The target was a YCII-related domain-containing protein from Actinomycetes, possibly a single domain of it: MQYSLLLHAPEPGDADVSPEQMASFQTAFDLYAKSLESAGVLVAVDILQPSSASTTVTLRDGNPRVQDGPFAASREQLAGSFVVDVPDLDAAIAWAEKNPGAQYGVIEIRPSAIVYRGGEWITTR

The starting binder was a nanobody: QVQLVESGGGLVQAGGSLRLSCAASGFTIRGNVLAWYRQAPGKEREWVAAINEMFGMIKYADSVKGRFTISRDNAKNTVYLQMNSLKPEDTAVYYCYVHDGRDYWGQGTQVTVSA

Folding the sequences together gives this model.
């Protein structure tokens, strides 16, 4: 069964972060992604740029609107996703607990309803 | 085979500007931690500016905020440090640093700011 592990976190605005701390974060997420891959459960990893780089688009009654910035102004913003294929929710929770982002943000676990792949819609159980 | 090569150091009068460059070869700087450190005679090496693209972070030491700007050109695989309003206290050897799972250091370039 496929799950998205969605990392929501405060953005490091005024936080005093040294290059050593930056390197520690990068190493922790690299090791995490490699552990998912070694376990054969990794589908995709996508680490996003800050919410200031967002653009939103709506089409209401034929009226397009394109706006800079995130959908909602919030202290915590979507920072990335880790898509995994694991047997059940208990396995997804175990992996979410190992995600470095769980220590300072929130990992939202969402099962896939359906996946489009290779021209076909594929149900995940 | 991995190399970081700094350039752009030199002698400048107080209030002047310099732009340091750091060309990387043997790996890409994209997505990595990039930083500039400096070491003055008789002092420990200290960081002055850093970028991490993975987390969208750009940080400066308090002593250089508003005067120094770190940047990169991913296409040229090069890191820059624009140094404005230079002070004698900025006199040091400046080192380029990259972390891609391992730490890499350049050879250093001397910056000397005369009163």

The site centred on a helical stretch of the target, from Pro19 to Phe29, and the loop preceding it. Binder Ala35, Tyr37, Trp47, Ala50 and Tyr97 surrounded target Pro19, CDR2 covered target Met22, Phe25 and Phe29, and all three CDRs met target Gln26. Numbering is sequential along each chain and follows no antibody scheme. All structures and changes in binding were computed, not measured. The best design at each stage served as the template for the next mutant.

## Mutant 1

F55Y/H99Y reduced predicted binding. In the template, Phe55 lay against target Phe25 and Phe29, while binder His99 touched target Ala23 and hydrogen-bonded to Gln26 and Thr27. The mutant could not be placed reliably. A hydroxyl may have suited the aromatic patch poorly, or the larger ring at 99 may have disturbed the polar contacts.

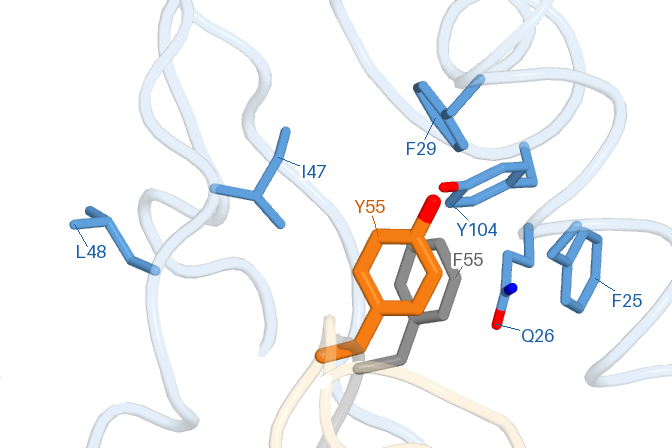
F55Y near target Phe25 and Phe29, with the old side chain gray, the new orange and the target blue. Only one of the repeated predictions is pictured each time, with dashes for its possible hydrogen bonds; the text follows the consensus of the predictions, so the two can differ.

## Mutant 2

Predicted binding fell with G31K/V33G. Binder Gly31 had only grazed target Gln26, whereas binder Val33 had covered target Met22 and made a backbone hydrogen bond to Gln26. No dependable complex emerged, but glycine at 33 would remove a hydrophobic contact and could loosen CDR1.

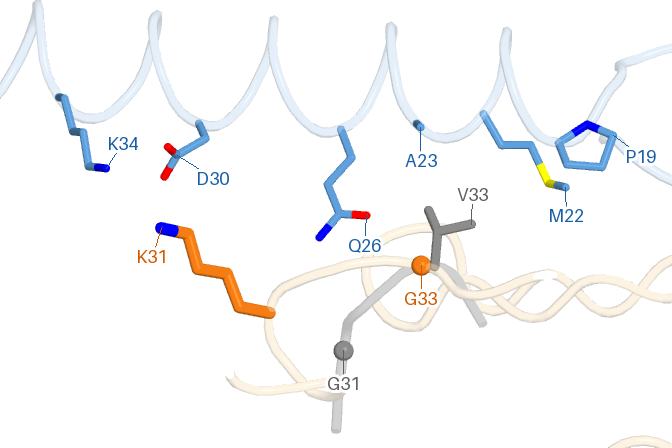
G31K/V33G near target Met22, Ala23 and Gln26.

## Mutant 3

N32L/F55A also reduced predicted binding. Leucine could not reproduce the hydrogen bond from binder Asn32 to target Gln26, and alanine lacked the ring that had met target Phe25 and Phe29. Either loss could have mattered, and the mutant's position was uncertain.

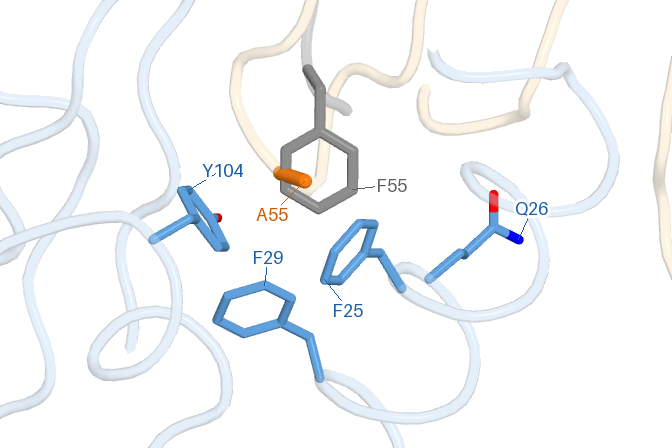
F55A near target Phe25 and Phe29.

## Mutant 4

With F55V/Y97F, predicted binding was reduced. Valine was probably too short to span target Phe25 and Phe29, while the binder ring beside target Pro19 lost its hydroxyl. The model was unreliable, and the two effects could not be separated.

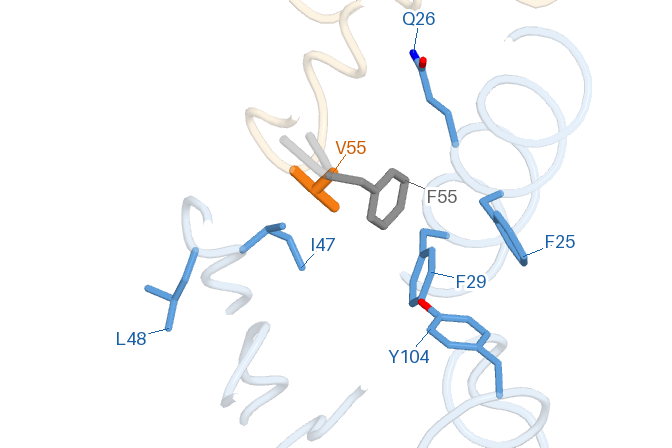
F55V near target Phe25, Phe29 and Ile47.

## Mutant 5

M54G/G56R reduced predicted binding. Glycine removed the side chain that had rested on target Gln26, and arginine added bulk and charge where binder Gly56 had skimmed target Pro50. Lost packing or crowding was plausible, although no trustworthy arrangement was available to show either.

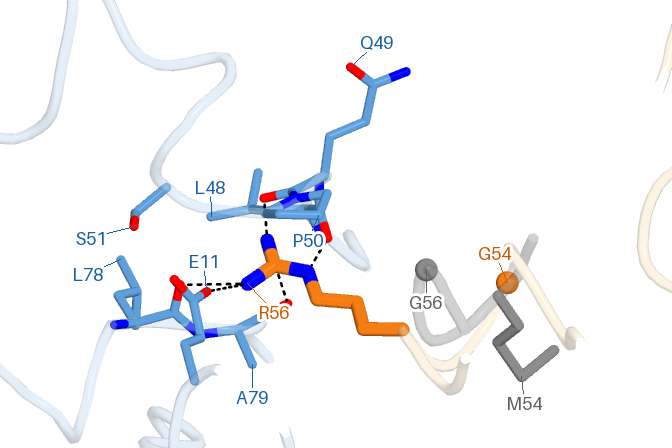
M54G/G56R near target Leu48, Gln49 and Pro50.

## Mutant 6

M57L left predicted binding essentially unchanged. Binder Met57 had touched target Pro12 and Met22, and leucine kept only the proline contact. The other was apparently dispensable, perhaps because several binder residues already covered target Met22. The starting nanobody remained the template.

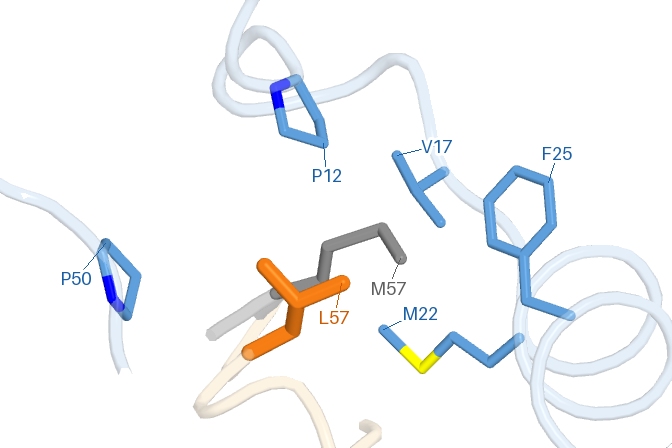
M57L near target Pro12 and Met22.

## Mutant 7

M54F/D100V improved predicted binding. Binder Met54 had reached only target Gln26, but phenylalanine also met Phe29 and Ile47, a hydrophobic surface well suited to a broad, flat ring. Binder Asp100 had been marginal, and valine made no persistent contact. A backbone hydrogen bond to target Gln26 also passed from binder Val33 to Gly31.

The contacts pointed to Phe54, although this pair alone could not assign the credit. Both replacements entered the template.

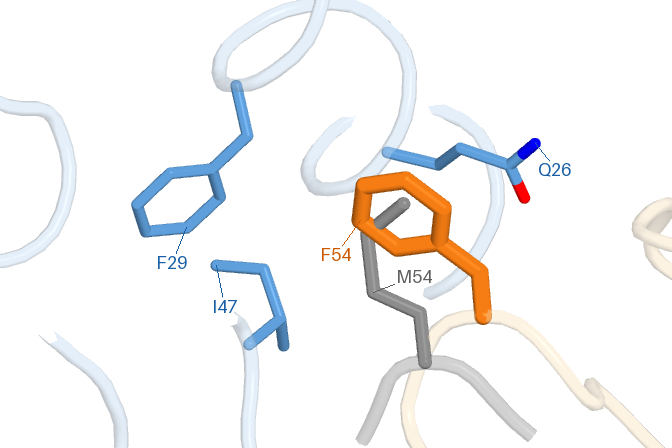
M54F near target Gln26, Phe29 and Ile47.

## Mutant 8

Predicted binding improved with A50L/K59S. Binder Ala50 had touched target Pro19 and Met22; leucine touched Pro19, while binder Phe55 gained a contact with target Met22. Serine gave up the lysine's hydrogen bond to the target Gly13 backbone and its contact with Met22, merely brushing Asp14.

Fuller packing by leucine may have outweighed those losses. Both replacements were carried forward.

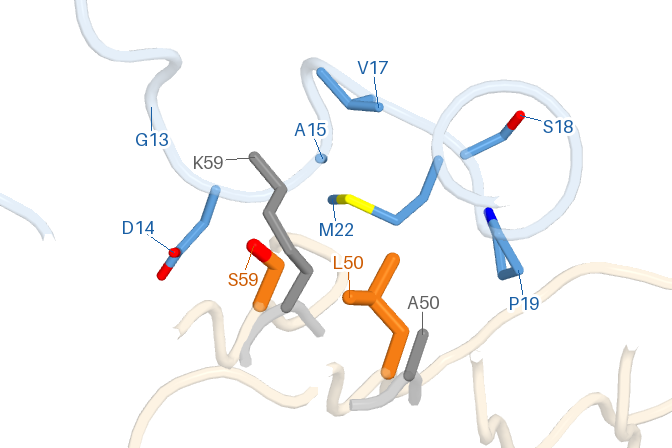
A50L/K59S near target Gly13, Asp14, Pro19 and Met22.

## Mutant 9

The reversion L50A reduced predicted binding. Alanine touched target Pro19 and Met22, and some contacts formed nearby, but binder Phe54 lost target Ile47 and binder Phe55 lost target Met22. This single replacement isolated the benefit of Leu50, which may have filled space better and helped seat the two rings. Leucine stayed.

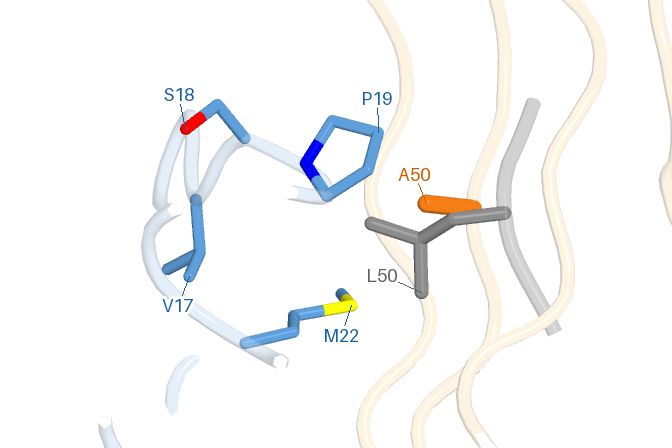
L50A near target Pro19 and Met22.

## Mutant 10

The reversion S59K improved predicted binding. Where serine had hardly reached the target loop, lysine hydrogen-bonded to the backbone of Pro12, lay against Asp14 and formed a salt bridge with it. Its length and positive charge apparently suited this acidic loop.

The gain in mutant 8 was therefore attributable to leucine, which had masked an unfavorable partner. The template now carried Leu50, Phe54 and Val100, with Lys59 restored.

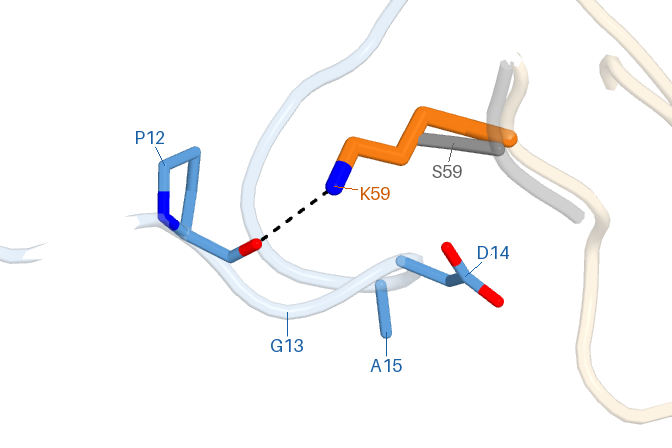
S59K near target Pro12 and Asp14.

## Mutant 11

F54L/G56S greatly reduced predicted binding. Leucine retained target Gln26 but lost Phe29 and Ile47, while serine, like glycine, stayed at the margin near target Gln49. Binder Asn52 also lost its hydrogen bond to target Gln26, and binder Asp103 approached the like-charged target Glu20. Loss of the ring seemed the likelier cause, though serine may have altered the loop.

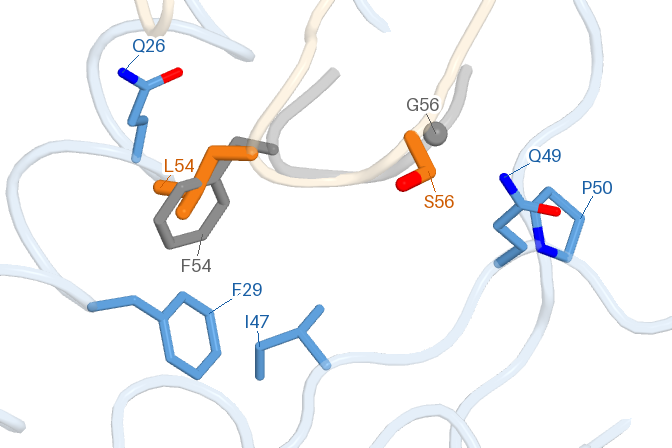
F54L/G56S near target Gln26, Phe29, Ile47 and Gln49.

## Mutant 12

Predicted binding dropped sharply with F55L/Y97F. In the template, Phe55 contacted target Met22, Phe25, Gln26, Phe29 and Ile47, whereas leucine only skirted the stretch from Ile47 to Pro50. Binder Phe97 kept target Pro19 and added Glu20, but binder Lys59 lost its hydrogen bond and packing at the target loop. The emptied aromatic patch offered the simplest explanation.

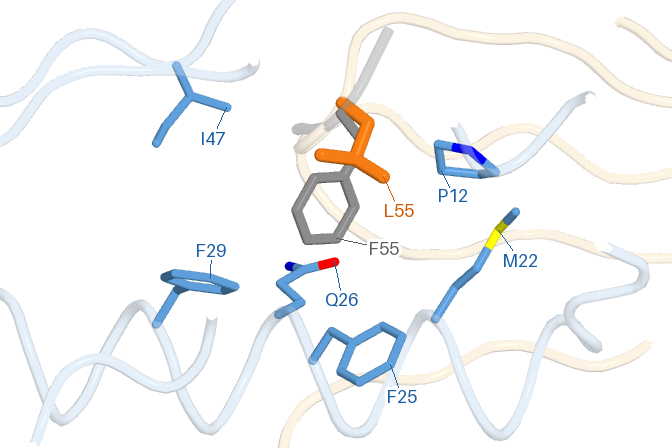
F55L near target Met22, Phe25, Phe29 and Ile47.

## Mutant 13

N52G reduced predicted binding by a wide margin. Binder Asn52 had rested on target Met22 and hydrogen-bonded to Gln26, and glycine did neither. The backbones of binder Glu53 and Phe54 gained hydrogen bonds to target Gln26, but these did not compensate. Asparagine probably both engaged the helix and supported the shape of CDR2.

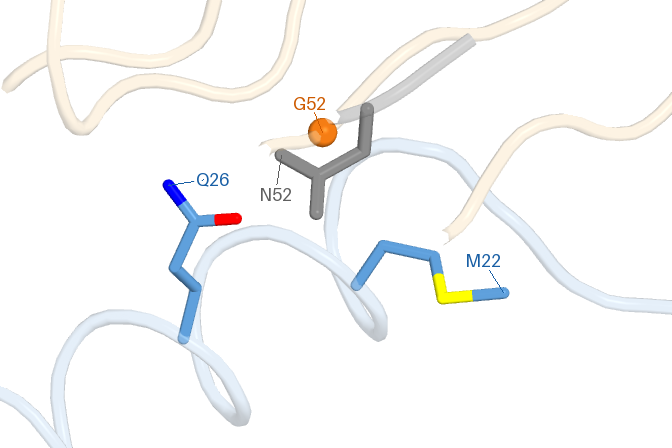
N52G near target Met22 and Gln26.

## Mutant 14

With N32F/N52H, predicted binding was much reduced. Both replacements put rings near target Gln26, which binder Asn32 had only brushed but binder Asn52 had hydrogen-bonded. Crowding was a reasonable inference, though the mutant's placement was too uncertain to confirm it.

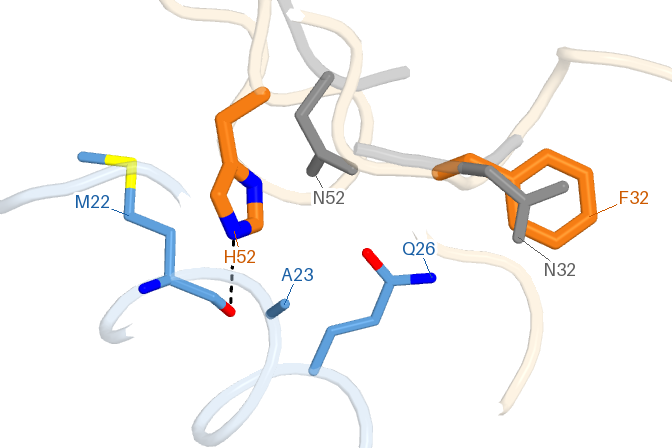
N32F/N52H near target Met22, Ala23 and Gln26.

## Mutant 15

The double reversion L50A/F54M greatly reduced predicted binding. Alanine touched target Pro19 and Met22, as leucine did in this template, while methionine kept target Gln26 and Ile47 but lost Phe29. Binder Phe55 and Met57 also parted from target Met22 and Pro50, respectively, suggesting looser packing across CDR2.

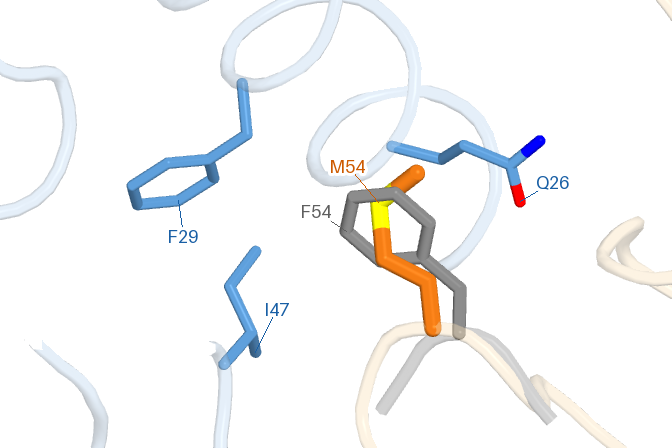
F54M near target Gln26, Phe29 and Ile47.

## Mutant 16

A35V/I58M caused a large reduction in predicted binding. Binder Ala35 had sat directly against target Pro19, whereas binder Ile58 had scarcely met target Asp14. There may have been no room for a branched side chain beside the proline, but no reliable complex was obtained, and neither replacement was tested alone.

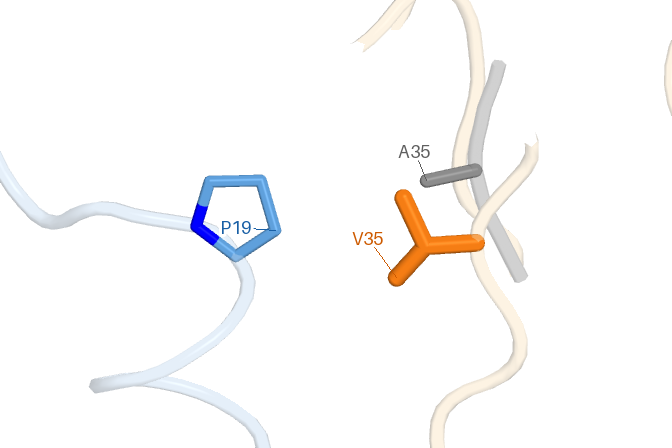
A35V near target Pro19.

## Mutant 17

Predicted binding was strongly reduced by N52D/F55L. Aspartate put a charge where asparagine had met target Met22 and Gln26, and removed a hydrogen-bond donor. Leucine again took away the ring facing target Phe25 and Phe29. The new contacts could not be established, but the result agreed with earlier losses involving both positions.

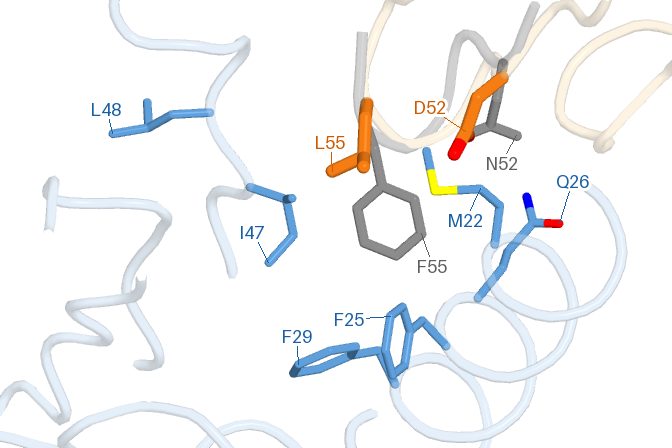
N52D/F55L near target Met22, Phe25, Gln26 and Phe29.

## Mutant 18

L50A/H99Y sharply reduced predicted binding. Alanine still met target Pro19 and Met22, and tyrosine, like histidine, met target Ala23, so the direct contacts explained little. As in the other L50A mutants, binder Phe55 lost target Met22, consistent with an indirect role for leucine. The share due to tyrosine remained unknown.

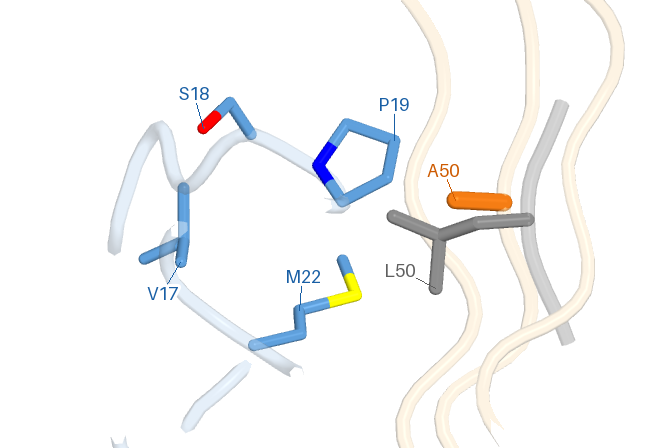
L50A near target Val17, Pro19 and Met22.

## Mutant 19

F54M alone greatly reduced predicted binding. Methionine retained target Gln26 and Ile47 but missed Phe29, and binder Asn52 lost its hydrogen bond to target Gln26. Because binder Val100 was still present, this comparison isolated the value of Phe54. A flexible hydrophobic chain apparently could not stand in for the ring.

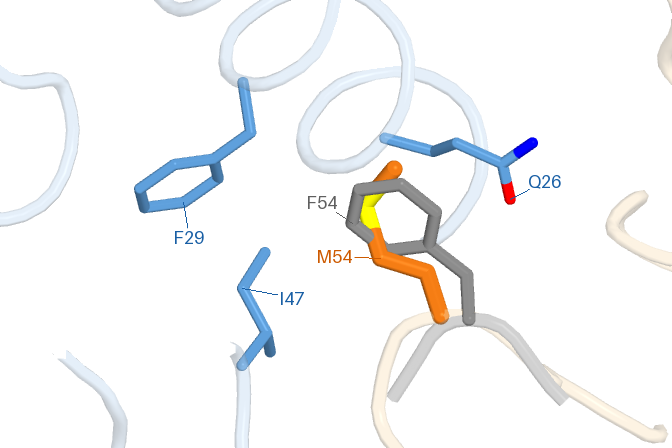
F54M near target Gln26, Phe29 and Ile47.

## The final design and its target

The best design was mutant 10, which differed from the start by A50L/M54F/D100V: QVQLVESGGGLVQAGGSLRLSCAASGFTIRGNVLAWYRQAPGKEREWVALINEFFGMIKYADSVKGRFTISRDNAKNTVYLQMNSLKPEDTAVYYCYVHVGRDYWGQGTQVTVSA

Its predicted binding was greatly improved over that of the starting nanobody, and its interface was modelled with moderate confidence.

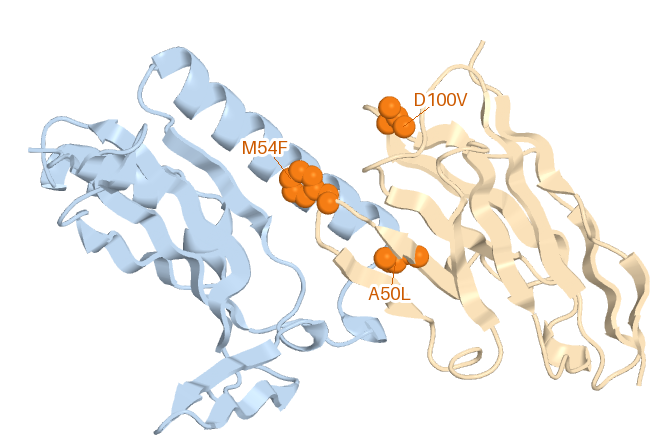
The final complex, with the target pale blue, the binder pale orange and the A50L/M54F/D100V side chains as orange spheres.

The predictions favored a pair of phenylalanines at binder positions 54 and 55, together covering the target patch of Met22, Phe25, Gln26, Phe29 and Ile47. They also favored leucine over alanine at 50, against target Pro19 and Met22. Two polar binder residues complemented this packing: a neutral asparagine at 52, hydrogen-bonded to target Gln26, and a long, positive lysine at 59, reaching target Pro12 and Asp14. Binder Lys65 formed another salt bridge with that aspartate, while the small Ala35 and the aromatic Tyr37, Trp47 and Tyr97 of the binder enclosed target Pro19. Binder Val100 had no demonstrated role, and position 57 tolerated leucine in the starting design.

The clearest things to avoid, each predicted from a single replacement, were alanine at 50, glycine at 52, methionine at 54 and serine at 59. Paired replacements argued, less directly, against tyrosine or an aliphatic residue at 55, histidine or aspartate at 52, and added bulk at 35 or 99.